Interviewer: What is the target, and where does the binder sit?

Designer: The target is a DUF5611 domain-containing protein from Euryarchaeota. The binder, a nanobody, is modelled against a largely helical surface and a neighbouring loop. All structures and binding effects discussed here come from computation, not measurement.

Interviewer: The target sequence is: MQEYPVKRTHIKVLPENITAKITEHFGAAPVEKDGWFTISYGALESMQVKLGDAKKSIIIATVSKQGIEDEQVILDTNKRFRRYLDDVTGYSTKERVKKAKSVE

The starting nanobody is: EVQLVESGGGLVQPGGSLTLSCAASGFTFRDYDMAWYRQAPGKKRELVAYIWLDGETNYMKSVKGRFTISRDNAKNSVYLQMNSLRAEDTAVYYCAAIDEDDFKFYWGQGTLVTVSS

Backbone model:
Amino acid sequence: MQEYPVKRTHIKVLPENITAKITEHFGAAPVEKDGWFTISYGALESMQVKLGDAKKSIIIATVSKQGIEDEQVILDTNKRFRRYLDDVTGYSTKERVKKAKSVE
Amino acid sequence: EVQLVESGGGLVQPGGSLTLSCAASGFTFRDYDMAWYRQAPGKKRELVAYIWLDGETNYMKSVKGRFTISRDNAKNSVYLQMNSLRAEDTAVYYCAAIDEDDFKFYWGQGTLVTVSS
Repeated sequence: MQEYPVKRTHIKVLPENITAKITEHFGAAPVEKDGWFTISYGALESMQVKLGDAKKSIIIATVSKQGIEDEQVILDTNKRFRRYLDDVTGYSTKERVKKAKSVE
Repeated sequence: EVQLVESGGGLVQPGGSLTLSCAASGFTFRDYDMAWYRQAPGKKRELVAYIWLDGETNYMKSVKGRFTISRDNAKNSVYLQMNSLRAEDTAVYYCAAIDEDDFKFYWGQGTLVTVSS
């Protein structure tokens, strides 16, 4: 699992955006259980997202789908995942890589 | 001035194993997704395995369970462990780096893998 800090300008909208941006970028309705929002999309067997500590971060757990027949599924999924993180966290890929941490 | 240099290709018997390496320079390696592609004679270049910048991996059906992609950010390198090789795995193997900001692909020059008796 990875924890991604959310930029100060994005913290107030985070409770809405954590799921609204799933729908926007993946076109999927998340299933909520115990604070986790879960989808299945493309090259992700599952993506589970929840609010992190003090609601200033998000925690993401992913399970990768294997044995993909169409490489565009992988590339499309990756693009959507990065755009989701951009919008929710307010940070670029380069900034997120420096700030993210493993939480298991 | 992105540079990707593949190595480790060669001749191997069916059922054999081979490890490919790709050394990267000219960019901040940890910020990039990496991939291995291959091109067999007369075929289009195809994805083999993809590794996300966070270490998540995806494999094409043709190599699932036989090939393993990995990365070492300290060495700016990506690897492909190939096991249970088949004649159909014969190809030039290309390392690719994918810029997440514009999704542009950067390619190495390739390393030849020949699987033959």

Numbering runs sequentially along each chain, not by an antibody scheme. What does the binder edit Trp52Val do in CDR2?

Designer: It ranks lower than the start, which remains the incumbent, our best design so far. Trp52 lies against target Leu44, Thr77, Asn78 and Phe81, whereas valine only grazes Asn78. Binder Asp33 and Asn58 also lose hydrogen bonds. Valine is probably too short for this patch.

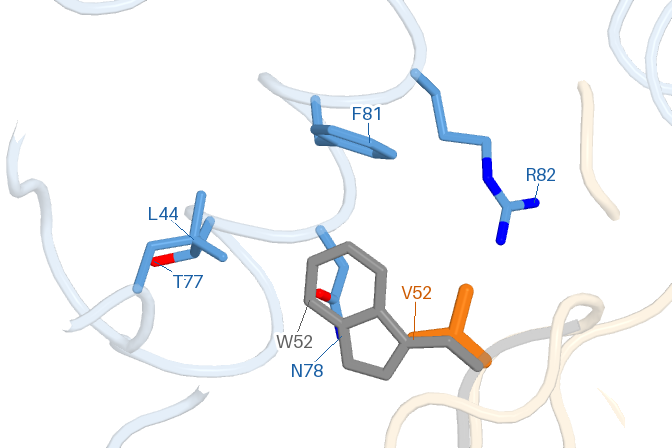
Trp52Val near target Leu44, Thr77, Asn78 and Phe81, with the old side chain gray, the new one orange and target residues blue. These views use one predicted model apiece and draw its polar contacts as dashes; a bond that most other predictions lack is treated as absent in the text.

Interviewer: What about Asn58Glu, also in CDR2?

Designer: Predicted binding is far weaker. Asn58 hydrogen-bonds to the backbone of target Ala43 and Lys65 and rests against Ile74. The variant cannot be placed reliably, but one possible reason is that glutamate adds length and charge while removing a hydrogen-bond donor.

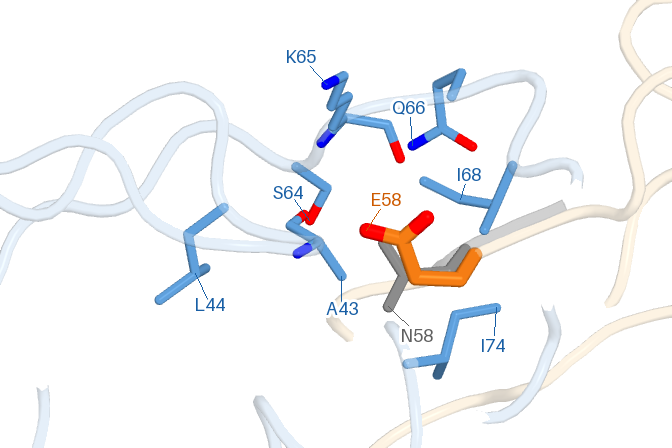
Asn58Glu, overlaid on the incumbent's pose, near target Ala43, Lys65 and Ile74.

Interviewer: And Arg30Pro + Trp52Phe + Asn58Asp + Asp101Phe?

Designer: That design ranks far lower. It alters the residues meeting target Val97, the Phe81 patch and the backbone of Ala43 and Lys65, while binder Asp101 had only brushed Arg83 and Lys94. No dependable binding geometry emerges, and no single edit can be blamed.

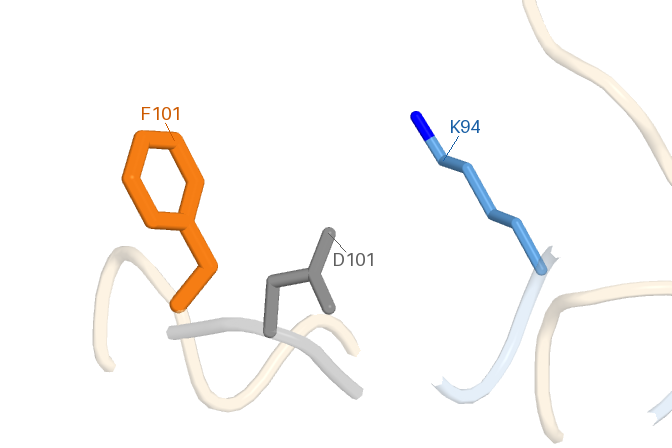
Asp101Phe, overlaid on the incumbent's pose, near target Lys94.

Interviewer: How does Phe103Trp fare in CDR3?

Designer: It ranks about level and is not kept. Phenylalanine touches target Lys79, and the larger ring also reaches Asn78 and Arg82. Binder Glu100 gains a hydrogen bond to target Thr93 too, yet the extra contact brings no clear advantage.

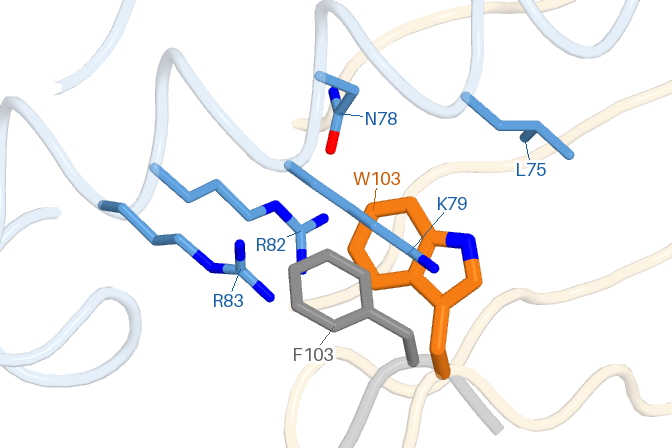
Phe103Trp beside target Asn78, Lys79 and Arg82.

Interviewer: What comes of Asp33Ser + Asn58Asp + Phe103Pro + Lys104Phe?

Designer: The set is predicted to destabilize the complex greatly, and leaves no trustworthy pose. In CDR1, Asp33 had hydrogen-bonded to target Asn78 and formed a salt bridge with Arg82, which neutral serine cannot do. Binder Asn58 and Phe103 also had contacts to lose, while Lys104 had no steady partner. Their effects cannot be separated.

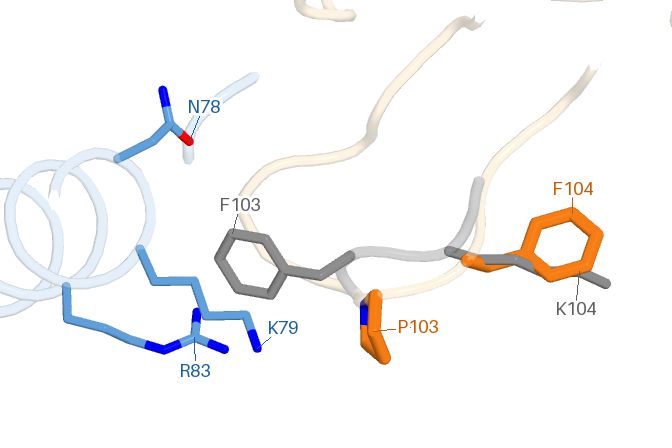
Phe103Pro + Lys104Phe, overlaid on the incumbent's pose, near target Asn78, Lys79 and Arg83.

Interviewer: What about Tyr59Phe in CDR2?

Designer: Predicted binding is essentially unchanged, so tyrosine stays. Either residue lies against target Gln66 and bonds through its backbone to Gln66, Gly67 and Ile68, suggesting the hydroxyl is dispensable. Binder Leu53 and Glu100 stop packing against target Arg82, at no evident cost.

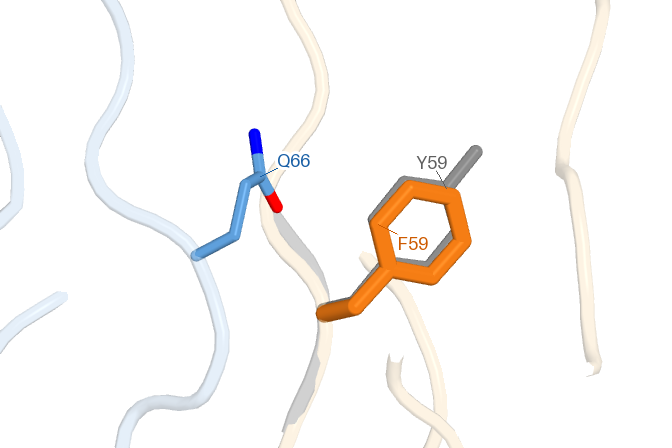
Tyr59Phe beside target Gln66.

Interviewer: And a charge reversal in CDR3, Glu100Arg?

Designer: It outperforms the start in silico and becomes the incumbent. Arginine still touches target Arg82 and Thr93, trading the Arg82 salt bridge for a hydrogen bond to Thr93. Binder Asp54 gains a hydrogen bond to target Tyr4, and Glu56 meets target Thr62. These gains may offset the nearby positive charge of target Arg96, though the contacts give no clean explanation.

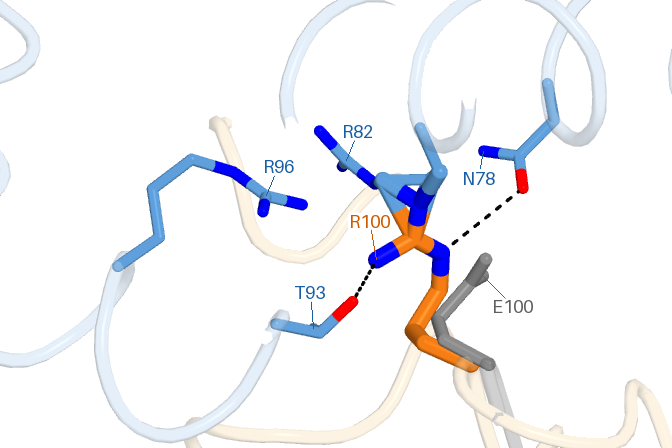
Glu100Arg among target Arg82, Thr93 and Arg96.

Interviewer: What does Asp102Glu do in the same loop?

Designer: It ranks far below the incumbent, with no reliable placement. Asp102 has no persistent target contact, and glutamate adds only a methylene group, so the contacts do not explain this result.

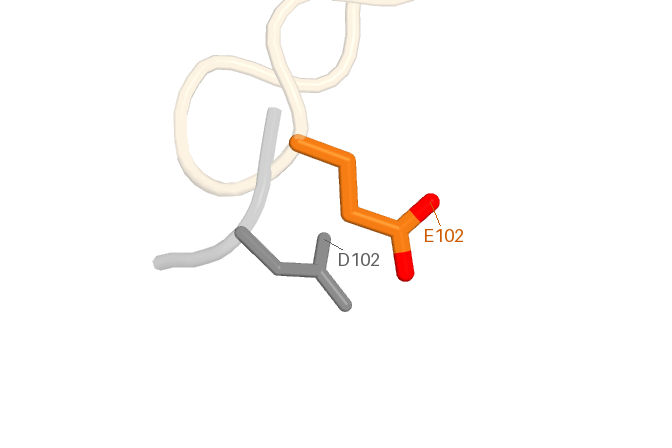
Asp102Glu, with no target residue close enough to be drawn.

Interviewer: How about Tyr50Thr + Asn58Val + Tyr59Gln + Arg100Asp?

Designer: It underperforms badly in silico. Binder Tyr50 had covered target Ile74 and Leu75, but threonine hardly reaches Ile74. Val58 touches target Ile68 and Ile74 but cannot bond to the Lys65 backbone. Gln59 keeps its backbone bonds and loses the packing against target Gln66. Asp100 forms a salt bridge with target Arg82, apparently too little to compensate.

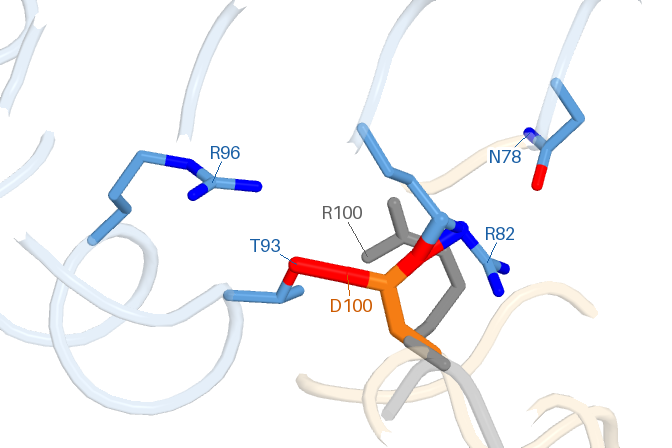
Arg100Asp among target Arg82, Thr93 and Arg96.

Interviewer: And Arg30Tyr + Asp54Ile + Thr57Phe + Asn58Gly?

Designer: Predicted binding is much weaker. Tyr30 still meets target Val97, and Phe57 retains the backbone bond to target Gln66. Ile54 exchanges polar links with target Gln2, Tyr4 and Arg82 for contact with Phe81, while Gly58 gives up target Lys65 and Ile74. Binder Tyr50 and Tyr59 lose contacts too, suggesting a general loosening of CDR2.

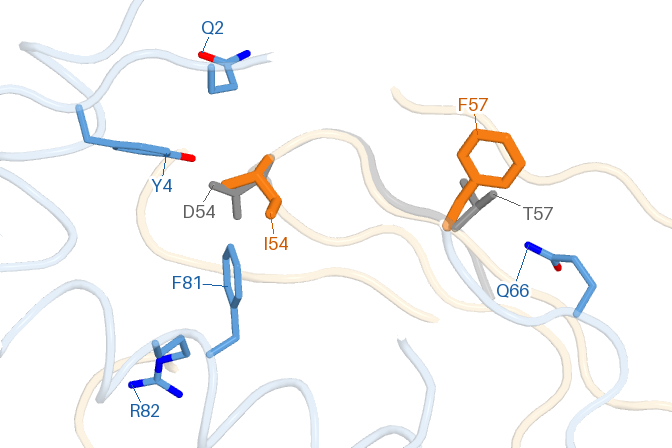
Asp54Ile + Thr57Phe near target Gln2, Tyr4, Gln66, Phe81 and Arg82.

Interviewer: What happens with Trp52Tyr?

Designer: The design ranks far lower. Tyrosine touches and hydrogen-bonds to target Asn78 but abandons Leu44, Thr77 and Phe81. Binder Tyr50 gains a bond to Asn78 as Asp33 loses one. The new polar contacts seem a poor substitute for broad packing.

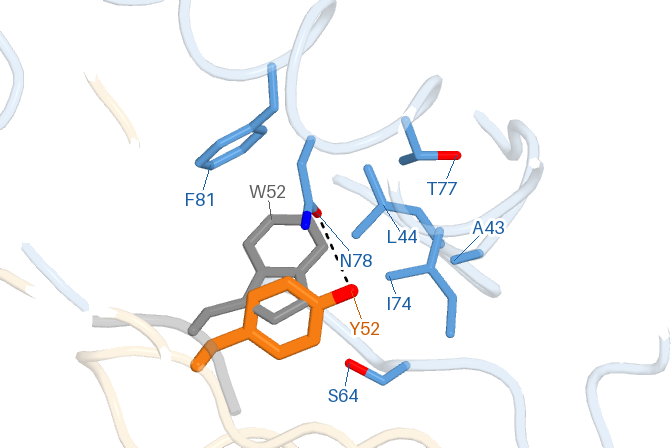
Trp52Tyr near target Leu44, Thr77, Asn78 and Phe81.

Interviewer: And next door, Leu53Ile?

Designer: It underperforms the incumbent in silico. The side chain switches from target Arg82 to Val97, and binder Arg30 loses its own contact with Val97. Isoleucine branches closer to the backbone, which may shift local packing in a way that is costly in this setting.

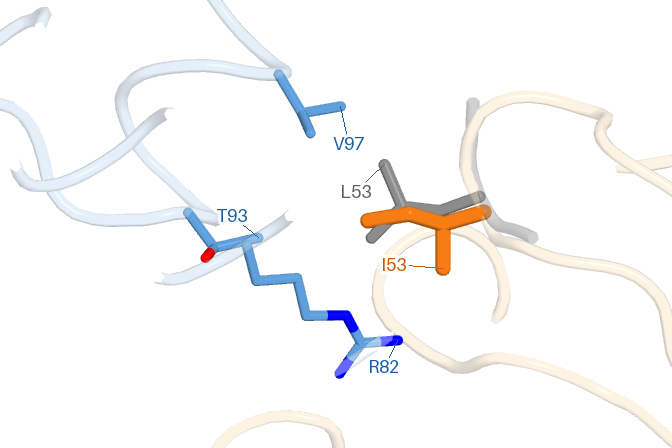
Leu53Ile near target Arg82, Thr93 and Val97.

Interviewer: What does Trp52Leu give?

Designer: It is predicted to destabilize the complex greatly. Of tryptophan's target partners, leucine keeps only Asn78, and binder Asp33, Asp54 and Glu56 all lose hydrogen bonds. With these neighbours, the smaller side chain seems to leave the patch poorly covered.

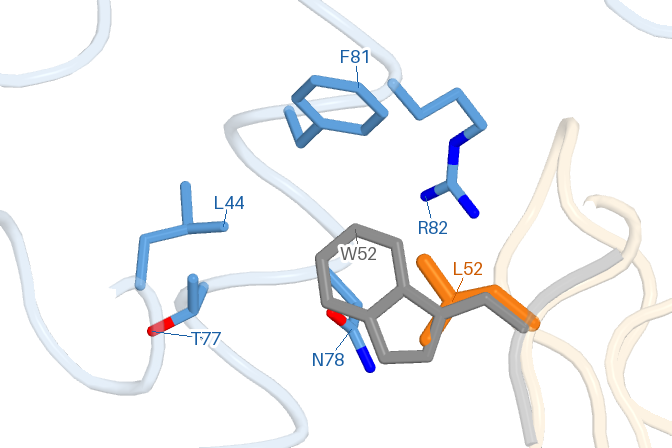
Trp52Leu near target Leu44, Thr77, Asn78 and Phe81.

Interviewer: How does Arg100Tyr compare?

Designer: It ranks lower, so arginine stays. Tyrosine keeps contact with target Arg82 and Thr93 and bonds to the backbone of Asn78 and Arg82, but the Thr93 hydrogen bond disappears. So do the links from binder Asp54 to target Tyr4 and the packing of Glu56 against target Thr62, which may outweigh the gains.

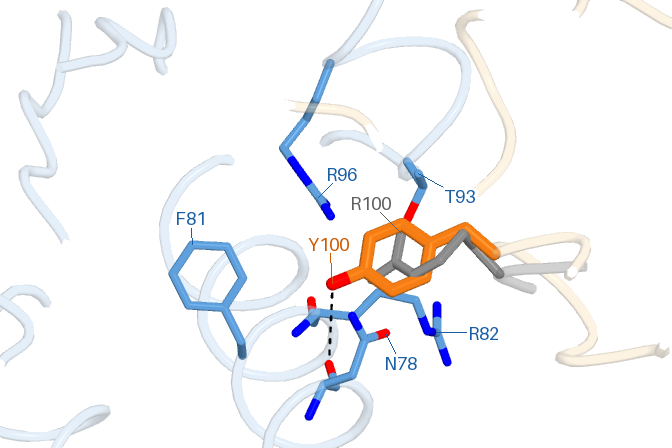
Arg100Tyr among target Asn78, Arg82 and Thr93.

Interviewer: What about Glu56Ser in CDR2?

Designer: Predicted binding is stronger, and this design, carrying Arg100 too, becomes the incumbent. Glutamate had hydrogen-bonded to target Thr62 and Ser64, which serine only skims. Binder Arg100 also no longer sits close to target Arg96. Less repulsion, or avoiding the cost of stripping water from glutamate, could help, but both are inferences.

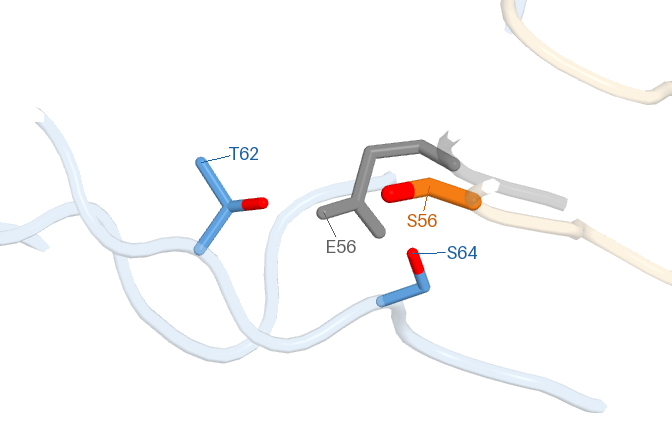
Glu56Ser beside target Thr62 and Ser64.

Interviewer: And Trp52Leu + Leu53Ile + Arg100Glu + Asp102Glu?

Designer: Together they are predicted to stabilize the complex, and all pass into the incumbent. Leu52 reaches target Asn78 and Phe81, though not Leu44 or Thr77, and Ile53 keeps target Val97. Glu100 stays against target Thr93, loses a bond to Asn78 and moves its backbone bond from Arg82 to Arg83. Glu102 newly meets target Lys79. Binder Asp33 gains a salt bridge with target Arg82, and Asn58 bonds to target Asn78 instead of the Ala43 and Lys65 backbone.

Three of these edits ranked lower singly, and the other undoes an earlier gain. Their value apparently depends on one another or on Ser56, so none earns individual credit.

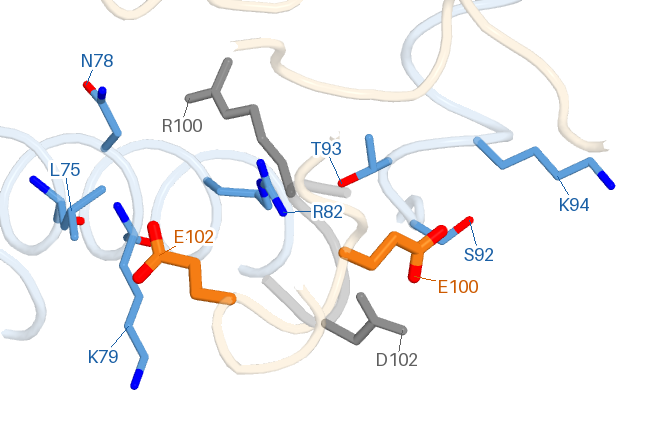
Arg100Glu + Asp102Glu near target Lys79, Arg82 and Thr93.

Interviewer: What follows from Arg30Pro + Asp31Ser + Asn58Asp + Glu102Asp?

Designer: That design ranks far lower and has no convincing pose. In the incumbent, Arg30 and Asp31 touch target Val97 and Lys94, Asn58 bonds to target Asn78, and Glu102 reaches target Lys79. Losing the amide at 58 would fit the earlier results, but that edit is not isolated here.

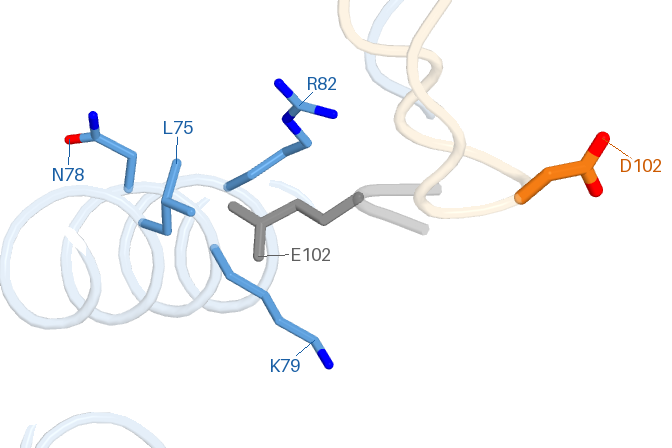
Glu102Asp, overlaid on the incumbent's pose, near target Leu75, Asn78, Lys79 and Arg82.

Interviewer: How about Asp33Ser + Ile53Leu + Asn58Asp + Ile98Gln?

Designer: Predicted binding is far weaker, and the binder's position is uncertain. The edits remove the charge paired with target Arg82 and the amide bonded to Asn78, both plausible costs. Binder Ile53 had touched target Val97, while Ile98 had only grazed Arg82.

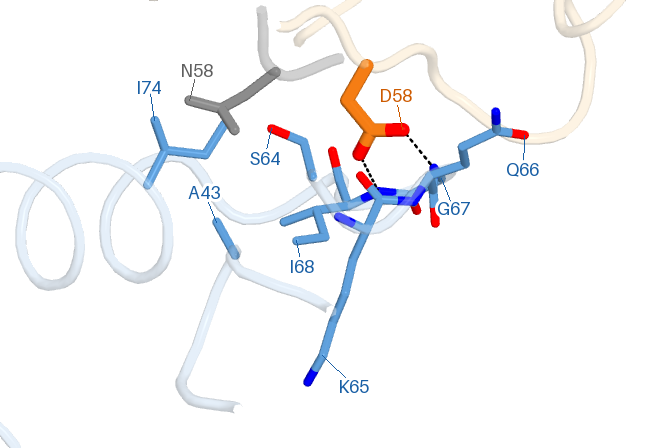
Asn58Asp, overlaid on the incumbent's pose, near target Ala43, Lys65 and Ile74.

Interviewer: And Asp31Ile + Asp33Ala + Ile53Phe + Ser56Arg?

Designer: It underperforms by a wide margin in silico. Ile31 and Phe53 preserve the contacts with target Lys94 and Val97, and Arg56 extends to target Leu44, Phe81 and Asn78. However, Ala33 loses the salt bridge to target Arg82, binder Asp99 loses its backbone bond there, and Leu52 parts from Phe81. Arginine may be competing with Leu52 for the same patch.

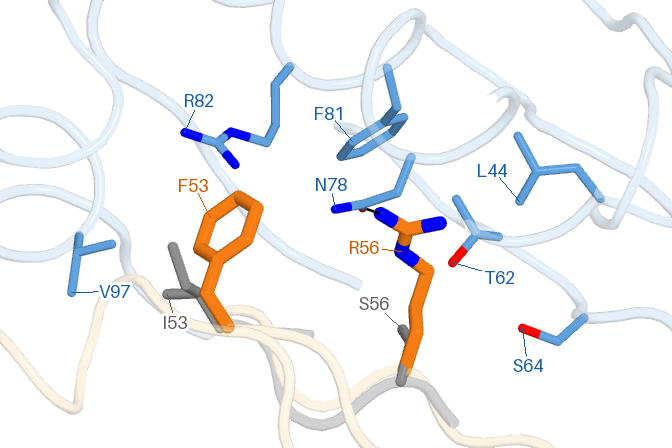
Ile53Phe + Ser56Arg near target Leu44, Asn78, Phe81 and Val97.

Interviewer: Which design is best overall?

Designer: The one that differs from the start by Trp52Leu + Leu53Ile + Glu56Ser + Asp102Glu, with position 100 back at glutamate. It ranks far higher than the start, and its interface is predicted with confidence.

Its sequence is: EVQLVESGGGLVQPGGSLTLSCAASGFTFRDYDMAWYRQAPGKKRELVAYILIDGSTNYMKSVKGRFTISRDNAKNSVYLQMNSLRAEDTAVYYCAAIDEDEFKFYWGQGTLVTVSS

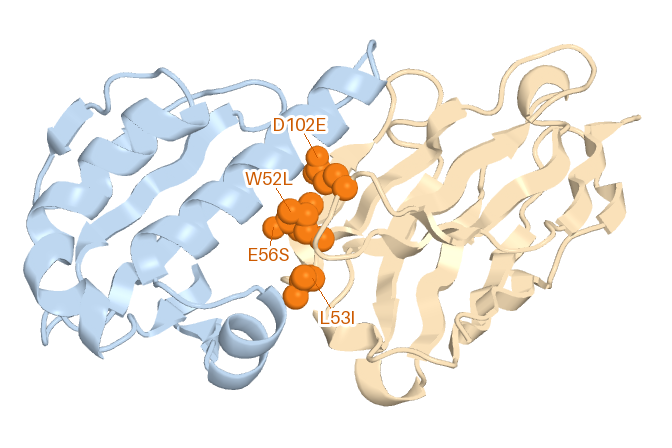
The final complex, with the target pale blue, the binder pale orange and side chains that differ from the start as orange spheres.

Interviewer: So what does this target want from a binder?

Designer: The predictions favor hydrophobic cover for target Ile74, Leu75 and Phe81, supplied by binder Leu47, Tyr50, Leu52 and Phe105, with Ile53 against target Val97. They favor asparagine at 58, since every design replacing it ranks far lower. An acidic residue at 33 facing target Arg82 also looks useful, though that evidence comes only from combined edits. Binder Tyr59, Met60 and Lys61 hold the target loop around Ile68, partly through backbone bonds, and either tyrosine or phenylalanine serves at 59. At 56, small serine is preferred to glutamate.

The predictions argue against an acid at 58, against replacing Trp52 on its own, and against adding bulk merely for more contact. Leu52, Ile53 and Glu102 are favored only in combination, alongside Ser56 and Glu100, so these CDR2 and CDR3 positions are best judged together.